# Designing a minibinder against the RNase P protein component: the F13 patch and its arginines

The most distinctive residue at this site is a phenylalanine, an exposed aromatic ring in a surface otherwise crowded with arginines and lysines. The target is the ribonuclease P protein component from Actinomycetota, the protein partner of an RNA enzyme that trims precursor tRNAs. The binder is an 82-residue helical minibinder. Every structure and every outcome below comes from computation, and none has been tested at the bench.

Target sequence: MSLIGRLHYRRDFDNLRINGKKVKRGFLSVAFNPGDDFSDGVRVAFAIGRSVGGAVVRNRVKRRLREVFHQMINKQISIPSGDYLIRVFPGAENKSFTCLTQTLEKIVEDLRKDIGSRGY

Starting design: DELEEYAAELMEIGVELADEQIDPDISDDDYDYDMAYLSSLLDMFVILNPEEFEEAIETGSLSVIAARVVAEVIADSKARRQ

Co-folded model of the target and the binder:
């Protein structure tokens, strides 16, 4: 059973921004860094764009996407270990849970294919 | 349950304070990363400092916690753009 950690060191956000592999589909963009030699889990942070809404709306979107990600990890053992920053753009606040799930699943699938084809 | 509502309030206060203090000309990219960092620090504050969090609830001083974390993020944001 996989657990989702949290990023909190500024250095890890910097690494994601500068070196992260980025995949965008519609209202979501994900930056991903594989973990260290001794990392074996998933850590997630969310960047909810200011145009998505006020603090209440943005917190709701964050909560829903965290749950989507958690369910994907529990169902899809092949999700790459490492750090994820999920950037959220306007429109996300109006999407169904199914739509959020399908979009994020496609992004993770793109990440998996890219990692495998490059041989990292 | 009630603690979750106060944690949401802390987050809302922090986001609002940061929006007042962040450079209005900041790029969307810089904004998104700074706010993701802020959000993570506020979440971690509640997890790591439950007694201080509960005391702030009792004394009505969640804004003091929010202001401290926001000040750190804003200072970091400014330093990065020099």
């Amino acid at each position: 059973m996989s657990l989702i950690g949290r990023l909190h060191y500024r250095r890890d956000f910097d690494n994601l921004r500068i070196n992260g592999k980025k995949v965008k589909r519609g209202f979501l963009s994900v930056a991903f860094n594989p973990g260290d030699d001794f990392s074996d889990g998933v850590r997630v942070a969310f960047a909810i764009g200011r145009s998505v809404g006020g603090a209440v709306v943005r917190n709701r979107v964050k909560r829903r996407l965290r749950e989507v990600f958690h369910q994907m990890i529990n169902k899809q053992i092949s999700i790459p270990s490492g750090d994820y920053l999920i950037r959220v753009f306007p429109g996300a606040e109006n999407k169904s849970f199914t739509c959020l799930t399908q979009t994020l699943e496609k992004i993770v699938e793109d990440l998996r294919k890219d990692i495998g084809s490059r041989g990292y | 349950d009630e603690l979750e509502e106060y944690a949401a309030e802390l987050m809302e206060i922090g986001v609002e304070l940061a929006d007042e203090q962040i450079d209005p000309d900041i790029s969307d990219d810089d904004y998104d990363y700074d706010m993701a960092y802020l959000s993570s620090l506020l979440d971690m504050f509640v997890i790591l400092n439950p007694e201080e969090f509960e005391e702030a609830i009792e004394t009505g001083s969640l804004s003091v916690i929010a202001a401290r974390v926001v000040a750190e993020v804003i200072a970091d944001s400014k330093a990065r753009r020099q």

The phenylalanine is F13 of the target. Around it lie the target's R10, R17, R87 and K62, with N59, R58 and A55 further along. In the starting model, the binder's helix 2 covers F13 and carries a run of acids toward the basic residues. Helix 1 lies over A55 and N59, and helix 4 reaches R10 and D14.

## Helix 2 over F13, R10 and K62

The first design makes one substitution in the middle of helix 2, S40→W, and the modelled interface deteriorates. In the starting design, S40 hydrogen-bonds to the backbone of the target's L7 and rests on F13. W40 keeps F13, adds contacts with D12, A45 and D83, and bonds to the backbone of Y9 instead. The binder shifts, however, and the salt bridges from D29 to R87 and from D30 to R17 disappear. The likely reason is size: a bulky indole where a small serine fits.

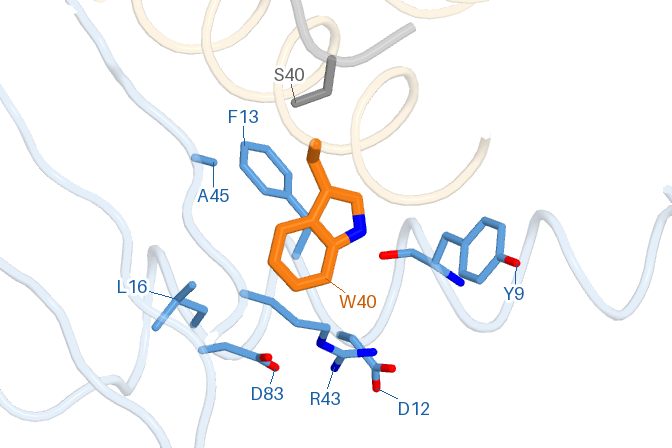
Close-up of S40→W near the target's Y9, F13, A45 and D83, with the old side chain gray, the new one orange and the target's residues blue. Dashes in these pictures mark polar contacts in a single prediction; a bond that most other predictions lack is treated as absent in the text.

The next design returns to S40 and combines M11→W on helix 1 with Y33→Q and S40→F on helix 2. The modelled interface deteriorates sharply. Before the change, M11 touches N59, Y33 lies against R17 and L85, and S40 contacts L7 and F13. Afterward the prediction settles on no dependable arrangement, so new contacts cannot be read, and the three substitutions cannot be told apart.

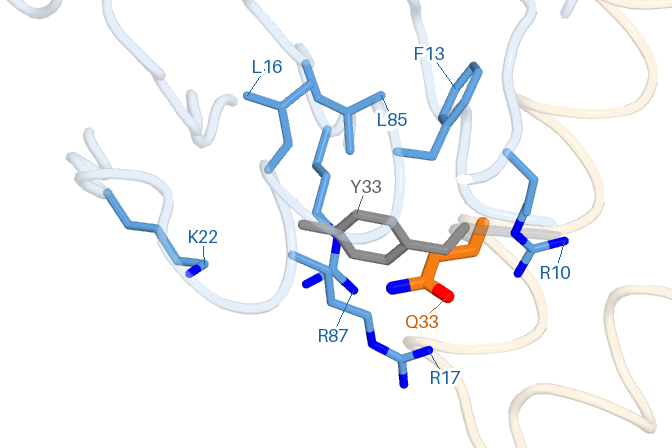
Close-up of Y33→Q, laid onto the earlier design's pose, near the target's F13, R17, L85 and R87.

Another triple follows, all on helix 2: D29→P, D43→N and I47→L. Again the modelled interface deteriorates sharply. D29 had bridged R17 and R87, D43 had bridged K62, and I47 had rested on R6. The model gives no reliable placement for the replacements. Proline tends to disrupt helices, which may contribute, but the blame cannot be assigned.

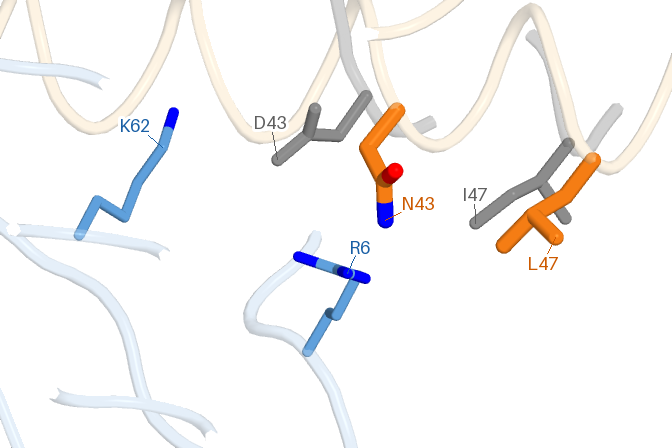
Close-up of D43→N and I47→L near the target's R6 and K62.

Y37→R, a single substitution on helix 2, also makes the modelled interface deteriorate. Y37 lies against R10 and F13, and the arginine still touches both. What changes is nearby: D34 loses its salt bridge with R10, and A36 loses contact with F13. A second positive charge beside R10 probably suits this spot less well than a neutral aromatic ring.

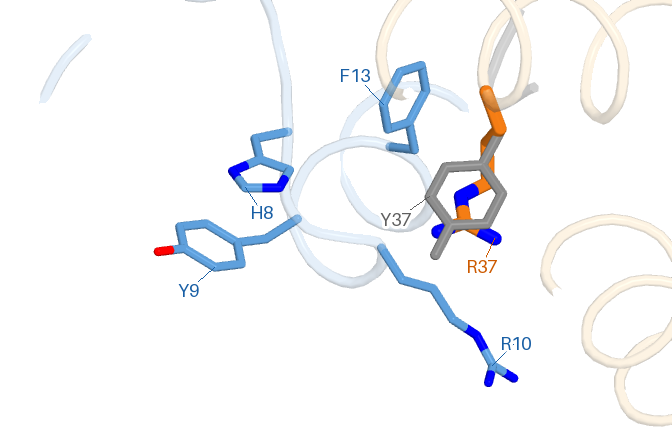
Close-up of Y37→R near the target's H8, Y9, R10 and F13.

With D43→G, further along the same helix, the modelled interface deteriorates sharply. D43 forms a salt bridge with K62, whereas glycine has no side chain to replace it and comes only loosely near R6. D32 also loses its contact with A47. The missing negative charge opposite a lysine is the plainest explanation. None of these substitutions is carried forward.

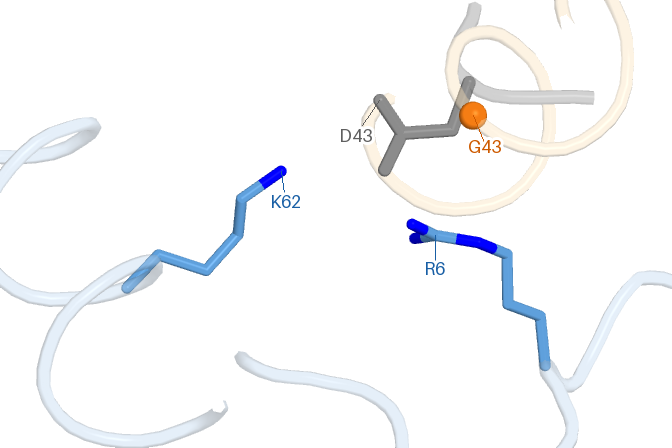
Close-up of D43→G near the target's R6 and K62.

## Helix 1 over N59 and R63

This design combines A8→D and M11→I on helix 1 with Y31→Q on helix 2, and the modelled interface improves. A8 had only grazed N59; D8 hydrogen-bonds to N59 and forms a salt bridge with R63. I11 keeps M11's contact with N59. Y31 had rested on R50 and hydrogen-bonded to R58, while Q31 hydrogen-bonds to R50. The new acid beside R63 is an attractive explanation, but the three changes arrive together and none can claim the gain. All three are carried forward in the new best design so far.

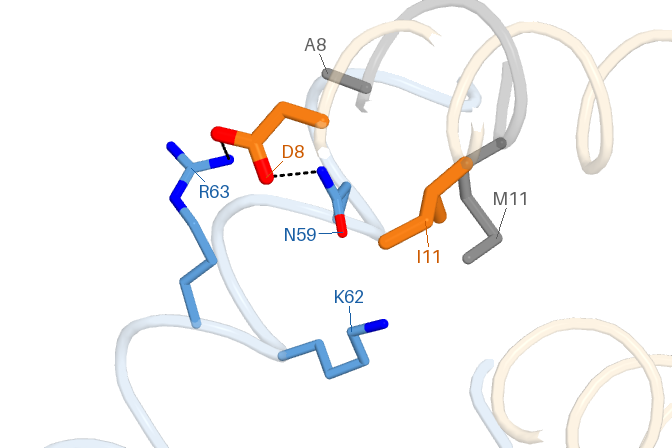
Close-up of A8→D and M11→I near the target's N59, K62 and R63.

## The acidic stretch facing R17 and R87

D29→E, near the start of helix 2, is added alone, and the modelled interface improves again. Aspartate bridges both R17 and R87; glutamate keeps the bridge to R17 and lies against both arginines. I11 loses its contact with N59. The charge is unchanged and the contacts show no clear net gain, so they do not explain the result. E29 is carried forward.

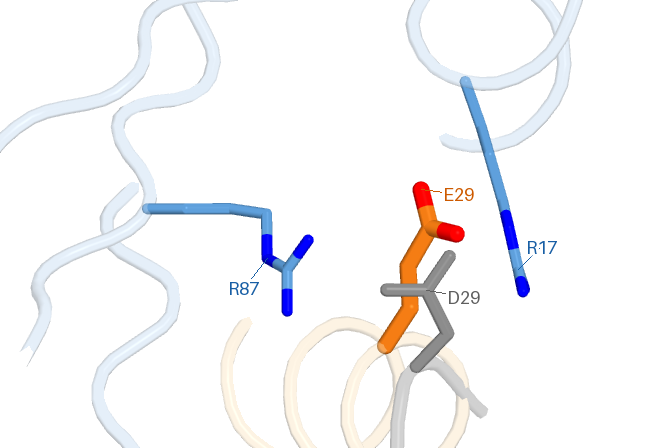
Close-up of D29→E near the target's R17 and R87.

Next come Y33→A and D34→N on helix 2, with R80→W on helix 4, and the modelled interface deteriorates sharply. A33 gives up Y33's packing on R17 and L85. N34 has no steady contact where D34 had bridged R10. W80 still covers R10 but cannot form R80's salt bridge with D14. Each change removes something, and the design does not show which loss matters most.

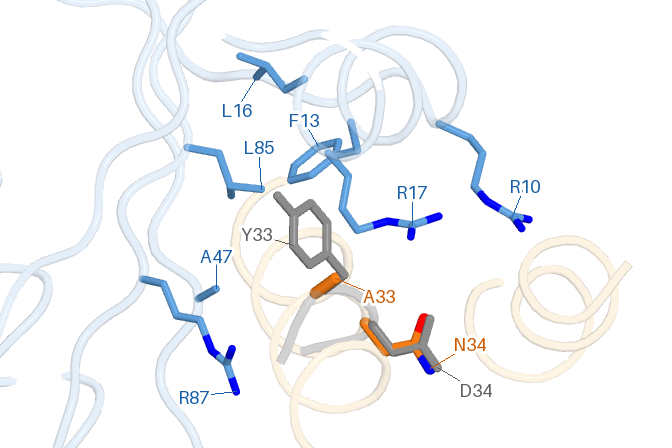
Close-up of Y33→A and D34→N near the target's R10, R17, L85 and R87.

The following design pairs D8→G and D19→T on helix 1 with D32→E on helix 2. Here too the modelled interface deteriorates sharply. G8 loses the bond to N59 and the salt bridge with R63. T19 loses the salt bridge with R58 and the hydrogen bond from the binder's backbone to R50. E32, by contrast, keeps D32's salt bridge with R87. Losing two acids near arginines is a plausible cause, though the substitutions are not separated.

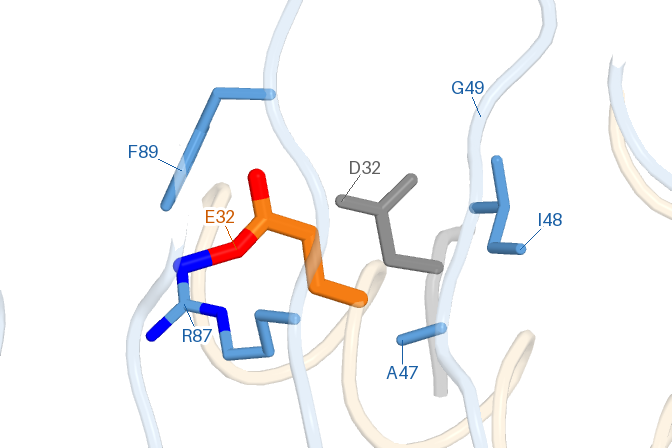
Close-up of D32→E near the target's A47, I48, G49 and R87.

E29→S, D30→R and Y37→F, all on helix 2, come together, and the modelled interface deteriorates. S29 barely reaches R17 and R87, where E29 had bridged R17. R30 places a positive charge against R17, where D30 had formed a salt bridge. F37 keeps R10 and F13 and gains Y9. The reversed charge at position 30 is a likely problem, but its share is not isolated.

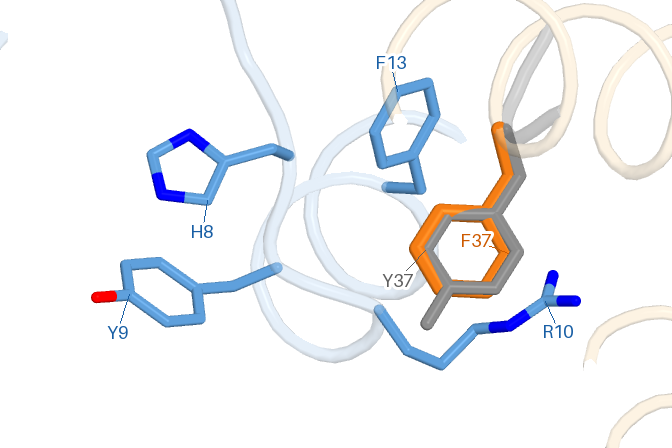
Close-up of Y37→F near the target's H8, Y9, R10 and F13.

Y33→D is then tried alone, and the modelled interface holds about level, so the best design so far keeps Y33. The tyrosine packs on R17 and L85; the aspartate instead forms salt bridges with R17 and R87. E29 gains a bridge to R87 while D32 loses its own, and S40 no longer touches F13. New charge pairing may roughly offset the lost packing.

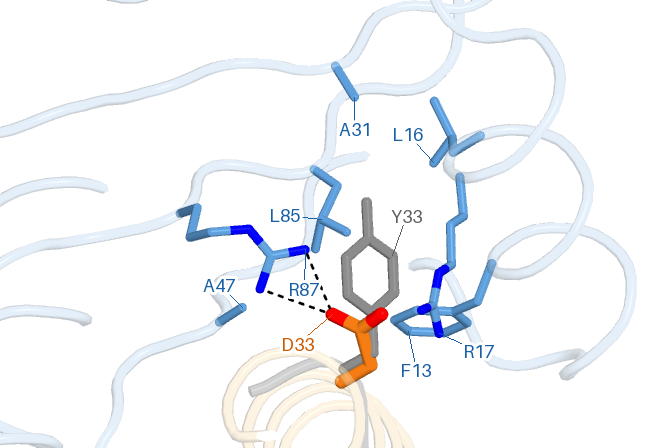
Close-up of Y33→D near the target's R17, A47, L85 and R87.

## From R50 and F13 to N59 and K62

D19→F on helix 1 joins A36→V and S40→A on helix 2, and the modelled interface deteriorates sharply. D19 had bridged R58 and bonded to R50 through its backbone, A36 had packed on F13 and A47, and S40 had contacted L7 and F13. No trustworthy arrangement emerges with the replacements, so their separate effects remain unknown.

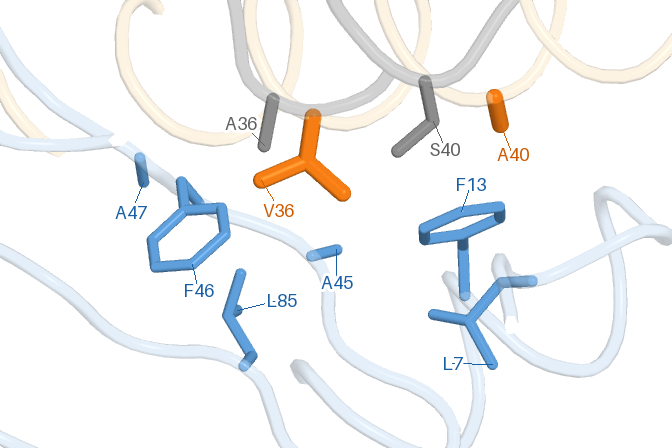
Close-up of A36→V and S40→A near the target's L7, F13, A45 and A47.

E12→L on helix 1, I22→F in the following loop and E29→D on helix 2 form the next design, whose modelled interface deteriorates sharply. L12 still packs on A55, V56 and N59 but loses E12's hydrogen bond to N59. F22 finds no steady contact where I22 had only grazed R50. D29 again bridges R17 and R87. The lost polar contact at N59 may matter, but the contacts do not account for so large a drop.

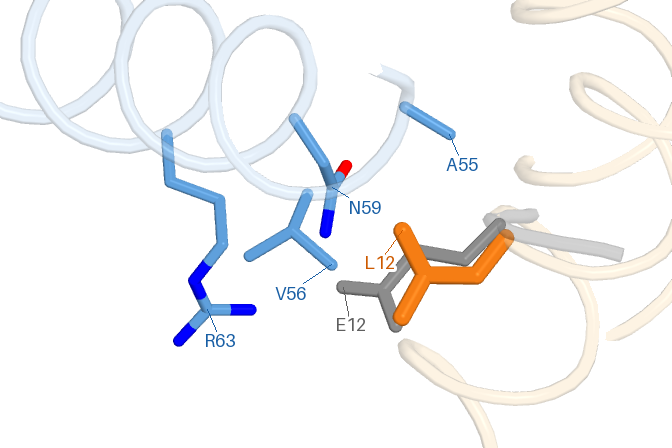
Close-up of E12→L near the target's A55, V56, N59 and R63.

D43→Q is a single substitution on helix 2, and the modelled interface deteriorates. In the best design so far, D43 forms salt bridges with R6 and K62. Q43 keeps contact with R6 through packing and a hydrogen bond, but loses K62. S39 also loses its hydrogen bond to K62. A neutral amide is probably a weaker partner than an acid for these two basic residues.

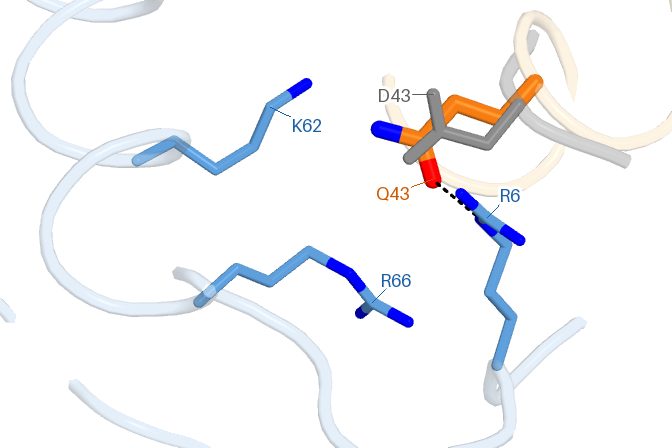
Close-up of D43→Q near the target's R6, K62 and R66.

## R10 and D14 beneath helix 4

R80→A, on helix 4, makes the modelled interface deteriorate sharply by itself. R80 packs on R10 despite their like charges and forms a salt bridge with D14. A80 barely reaches R10 and leaves D14 unpaired. Contacts at N59 and R63 thin out as well. Loss of the charge pair with D14, one of the few acids here, is the likeliest reason.

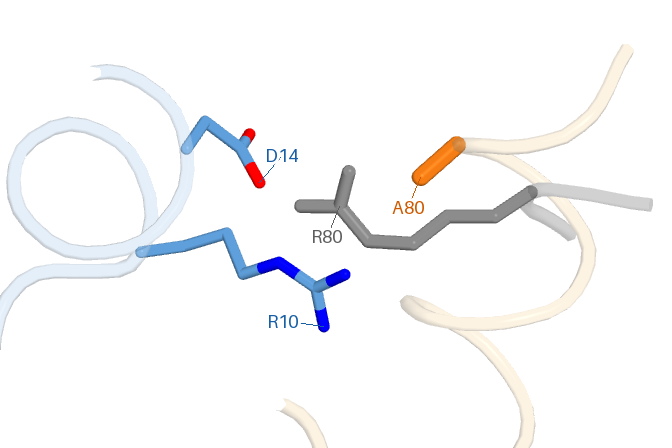
Close-up of R80→A near the target's R10 and D14.

## The contact with F13 and A47

A36→M, a lone substitution on helix 2, also causes the modelled interface to deteriorate sharply. A36 fits against F13 and A47. With methionine, the model loses any confident placement of the binder. The much larger side chain probably does not fit where alanine does.

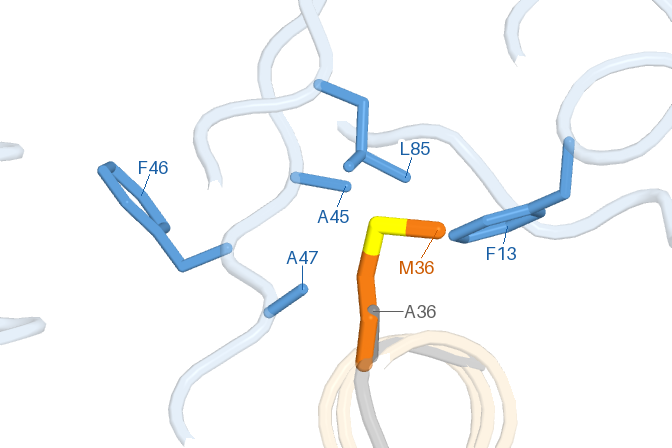
Close-up of A36→M, laid onto the earlier design's pose, near the target's F13, A45, A47 and L85.

## Helix 1 along A55 and R63

D8→W and E16→I on helix 1 are combined with M35→D on helix 2, and the modelled interface deteriorates sharply. D8 had paired with N59 and R63, E16 had packed on A55, and M35 had only grazed I48 and R58. The prediction offers no dependable pose for the trio. Replacing an acid near R63 with an uncharged ring is a plausible drawback, but it is not tested alone.

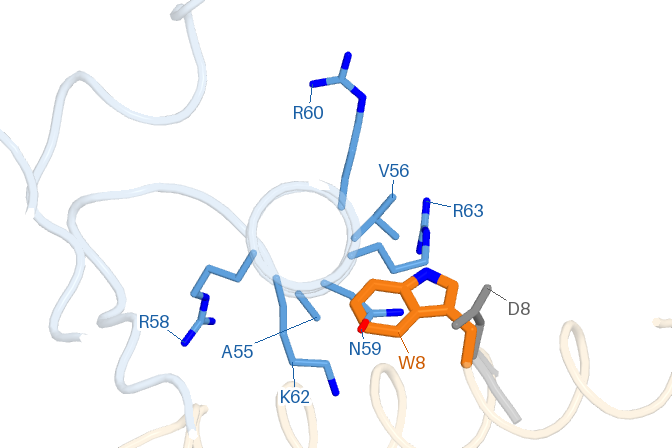
Close-up of D8→W, laid onto the earlier design's pose, near the target's N59, K62 and R63.

V15→L changes one residue on helix 1, and the modelled interface improves. Both side chains pack on A55, and S40 loses its hydrogen bond to the backbone of L7. Leucine's larger nonpolar surface may suit A55 better, although the listed contacts do not show a difference there. L15 is carried forward.

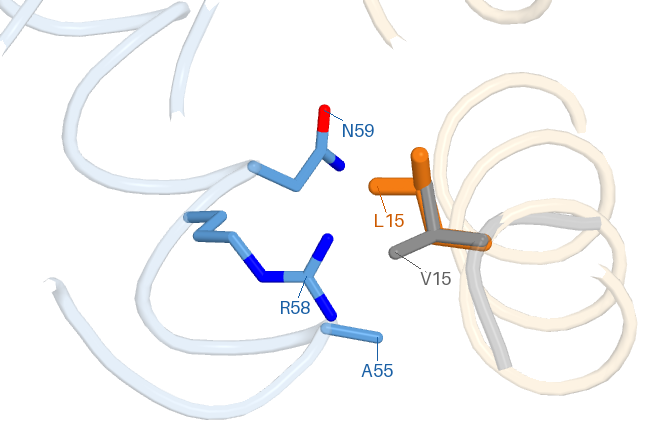
Close-up of V15→L near the target's A55, R58 and N59.

## G49, R17 and R87

D32→E, Y33→D and L41→A, all on helix 2, are added to the best design so far, and the modelled interface improves. E32 keeps the salt bridge with R87 and packs on G49, giving up D32's contact with A47 and its bond to the backbone of G49. D33 trades Y33's packing on R17 and L85 for salt bridges with R17 and R87, and E29 gains a bridge to R87. L41 had only grazed H8, and A41 makes no steady contact. More acid pairing with the two arginines may help, but the gain belongs to the combination: Y33→D alone, in an earlier background, is about neutral. All three substitutions are kept.

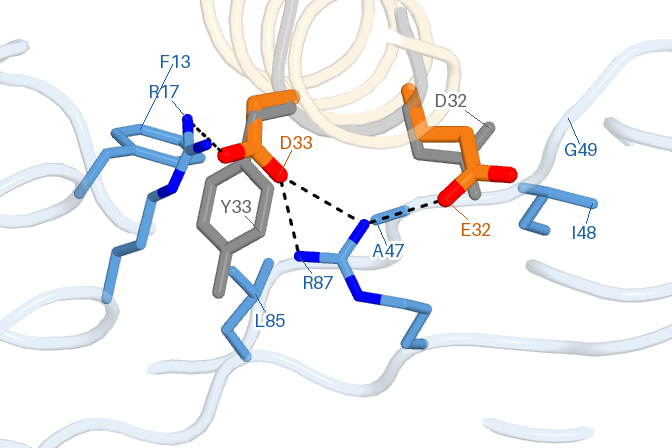
Close-up of Y33→D and D32→E near the target's R17, A47, G49, L85 and R87.

## The final design

This last design is the best overall, and its modelled interface is far improved over the starting one. It carries A8→D, M11→I, V15→L, D29→E, Y31→Q, D32→E, Y33→D and L41→A.

Final design: DELEEYADELIEIGLELADEQIDPDISDEDQEDDMAYLSSALDMFVILNPEEFEEAIETGSLSVIAARVVAEVIADSKARRQ

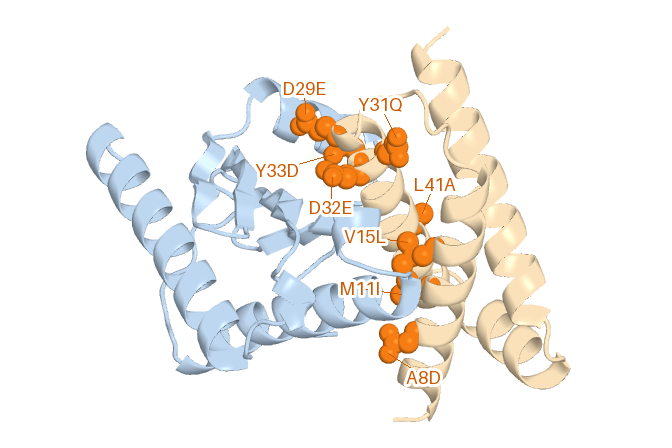
The whole final complex, with the target pale blue, the binder pale orange and the side chains that differ from the start shown as orange spheres.

## What this target wants from a binder

The predictions favor an acidic helix 2 that still leaves room for F13. Position 43 has the clearest charge requirement: aspartate pairs with R6 and K62, and both glycine and glutamine do worse alone. Near R17 and R87, glutamate at 29 is favored over aspartate when tested singly, though the contacts do not say why. Acids at 32 and 33 belong to the final combination, while tyrosine and aspartate at 33 score about evenly when compared alone. Aspartates at 30 and 34 pair with R17 and R10; their replacements fare poorly, but only alongside other changes.

Around F13, size and character matter. Position 36 favors alanine over bulky methionine, and position 40 favors serine over tryptophan. Position 37 favors tyrosine over arginine, while phenylalanine there remains unresolved because it was never tried alone.

Helix 1 favors leucine over valine at 15, against A55. Aspartate at 8, facing N59 and R63, and aspartate at 19, near R50 and R58, look useful, but neither has been isolated.

Acid is not the answer everywhere. On helix 4, arginine at 80 pairs with D14, and trimming it to alanine is strongly disfavored. The predictions therefore favor keeping that one basic contact, matching acids to the target's arginines and lysines elsewhere, and avoiding added positive charge beside R10 or large side chains at positions 36 and 40.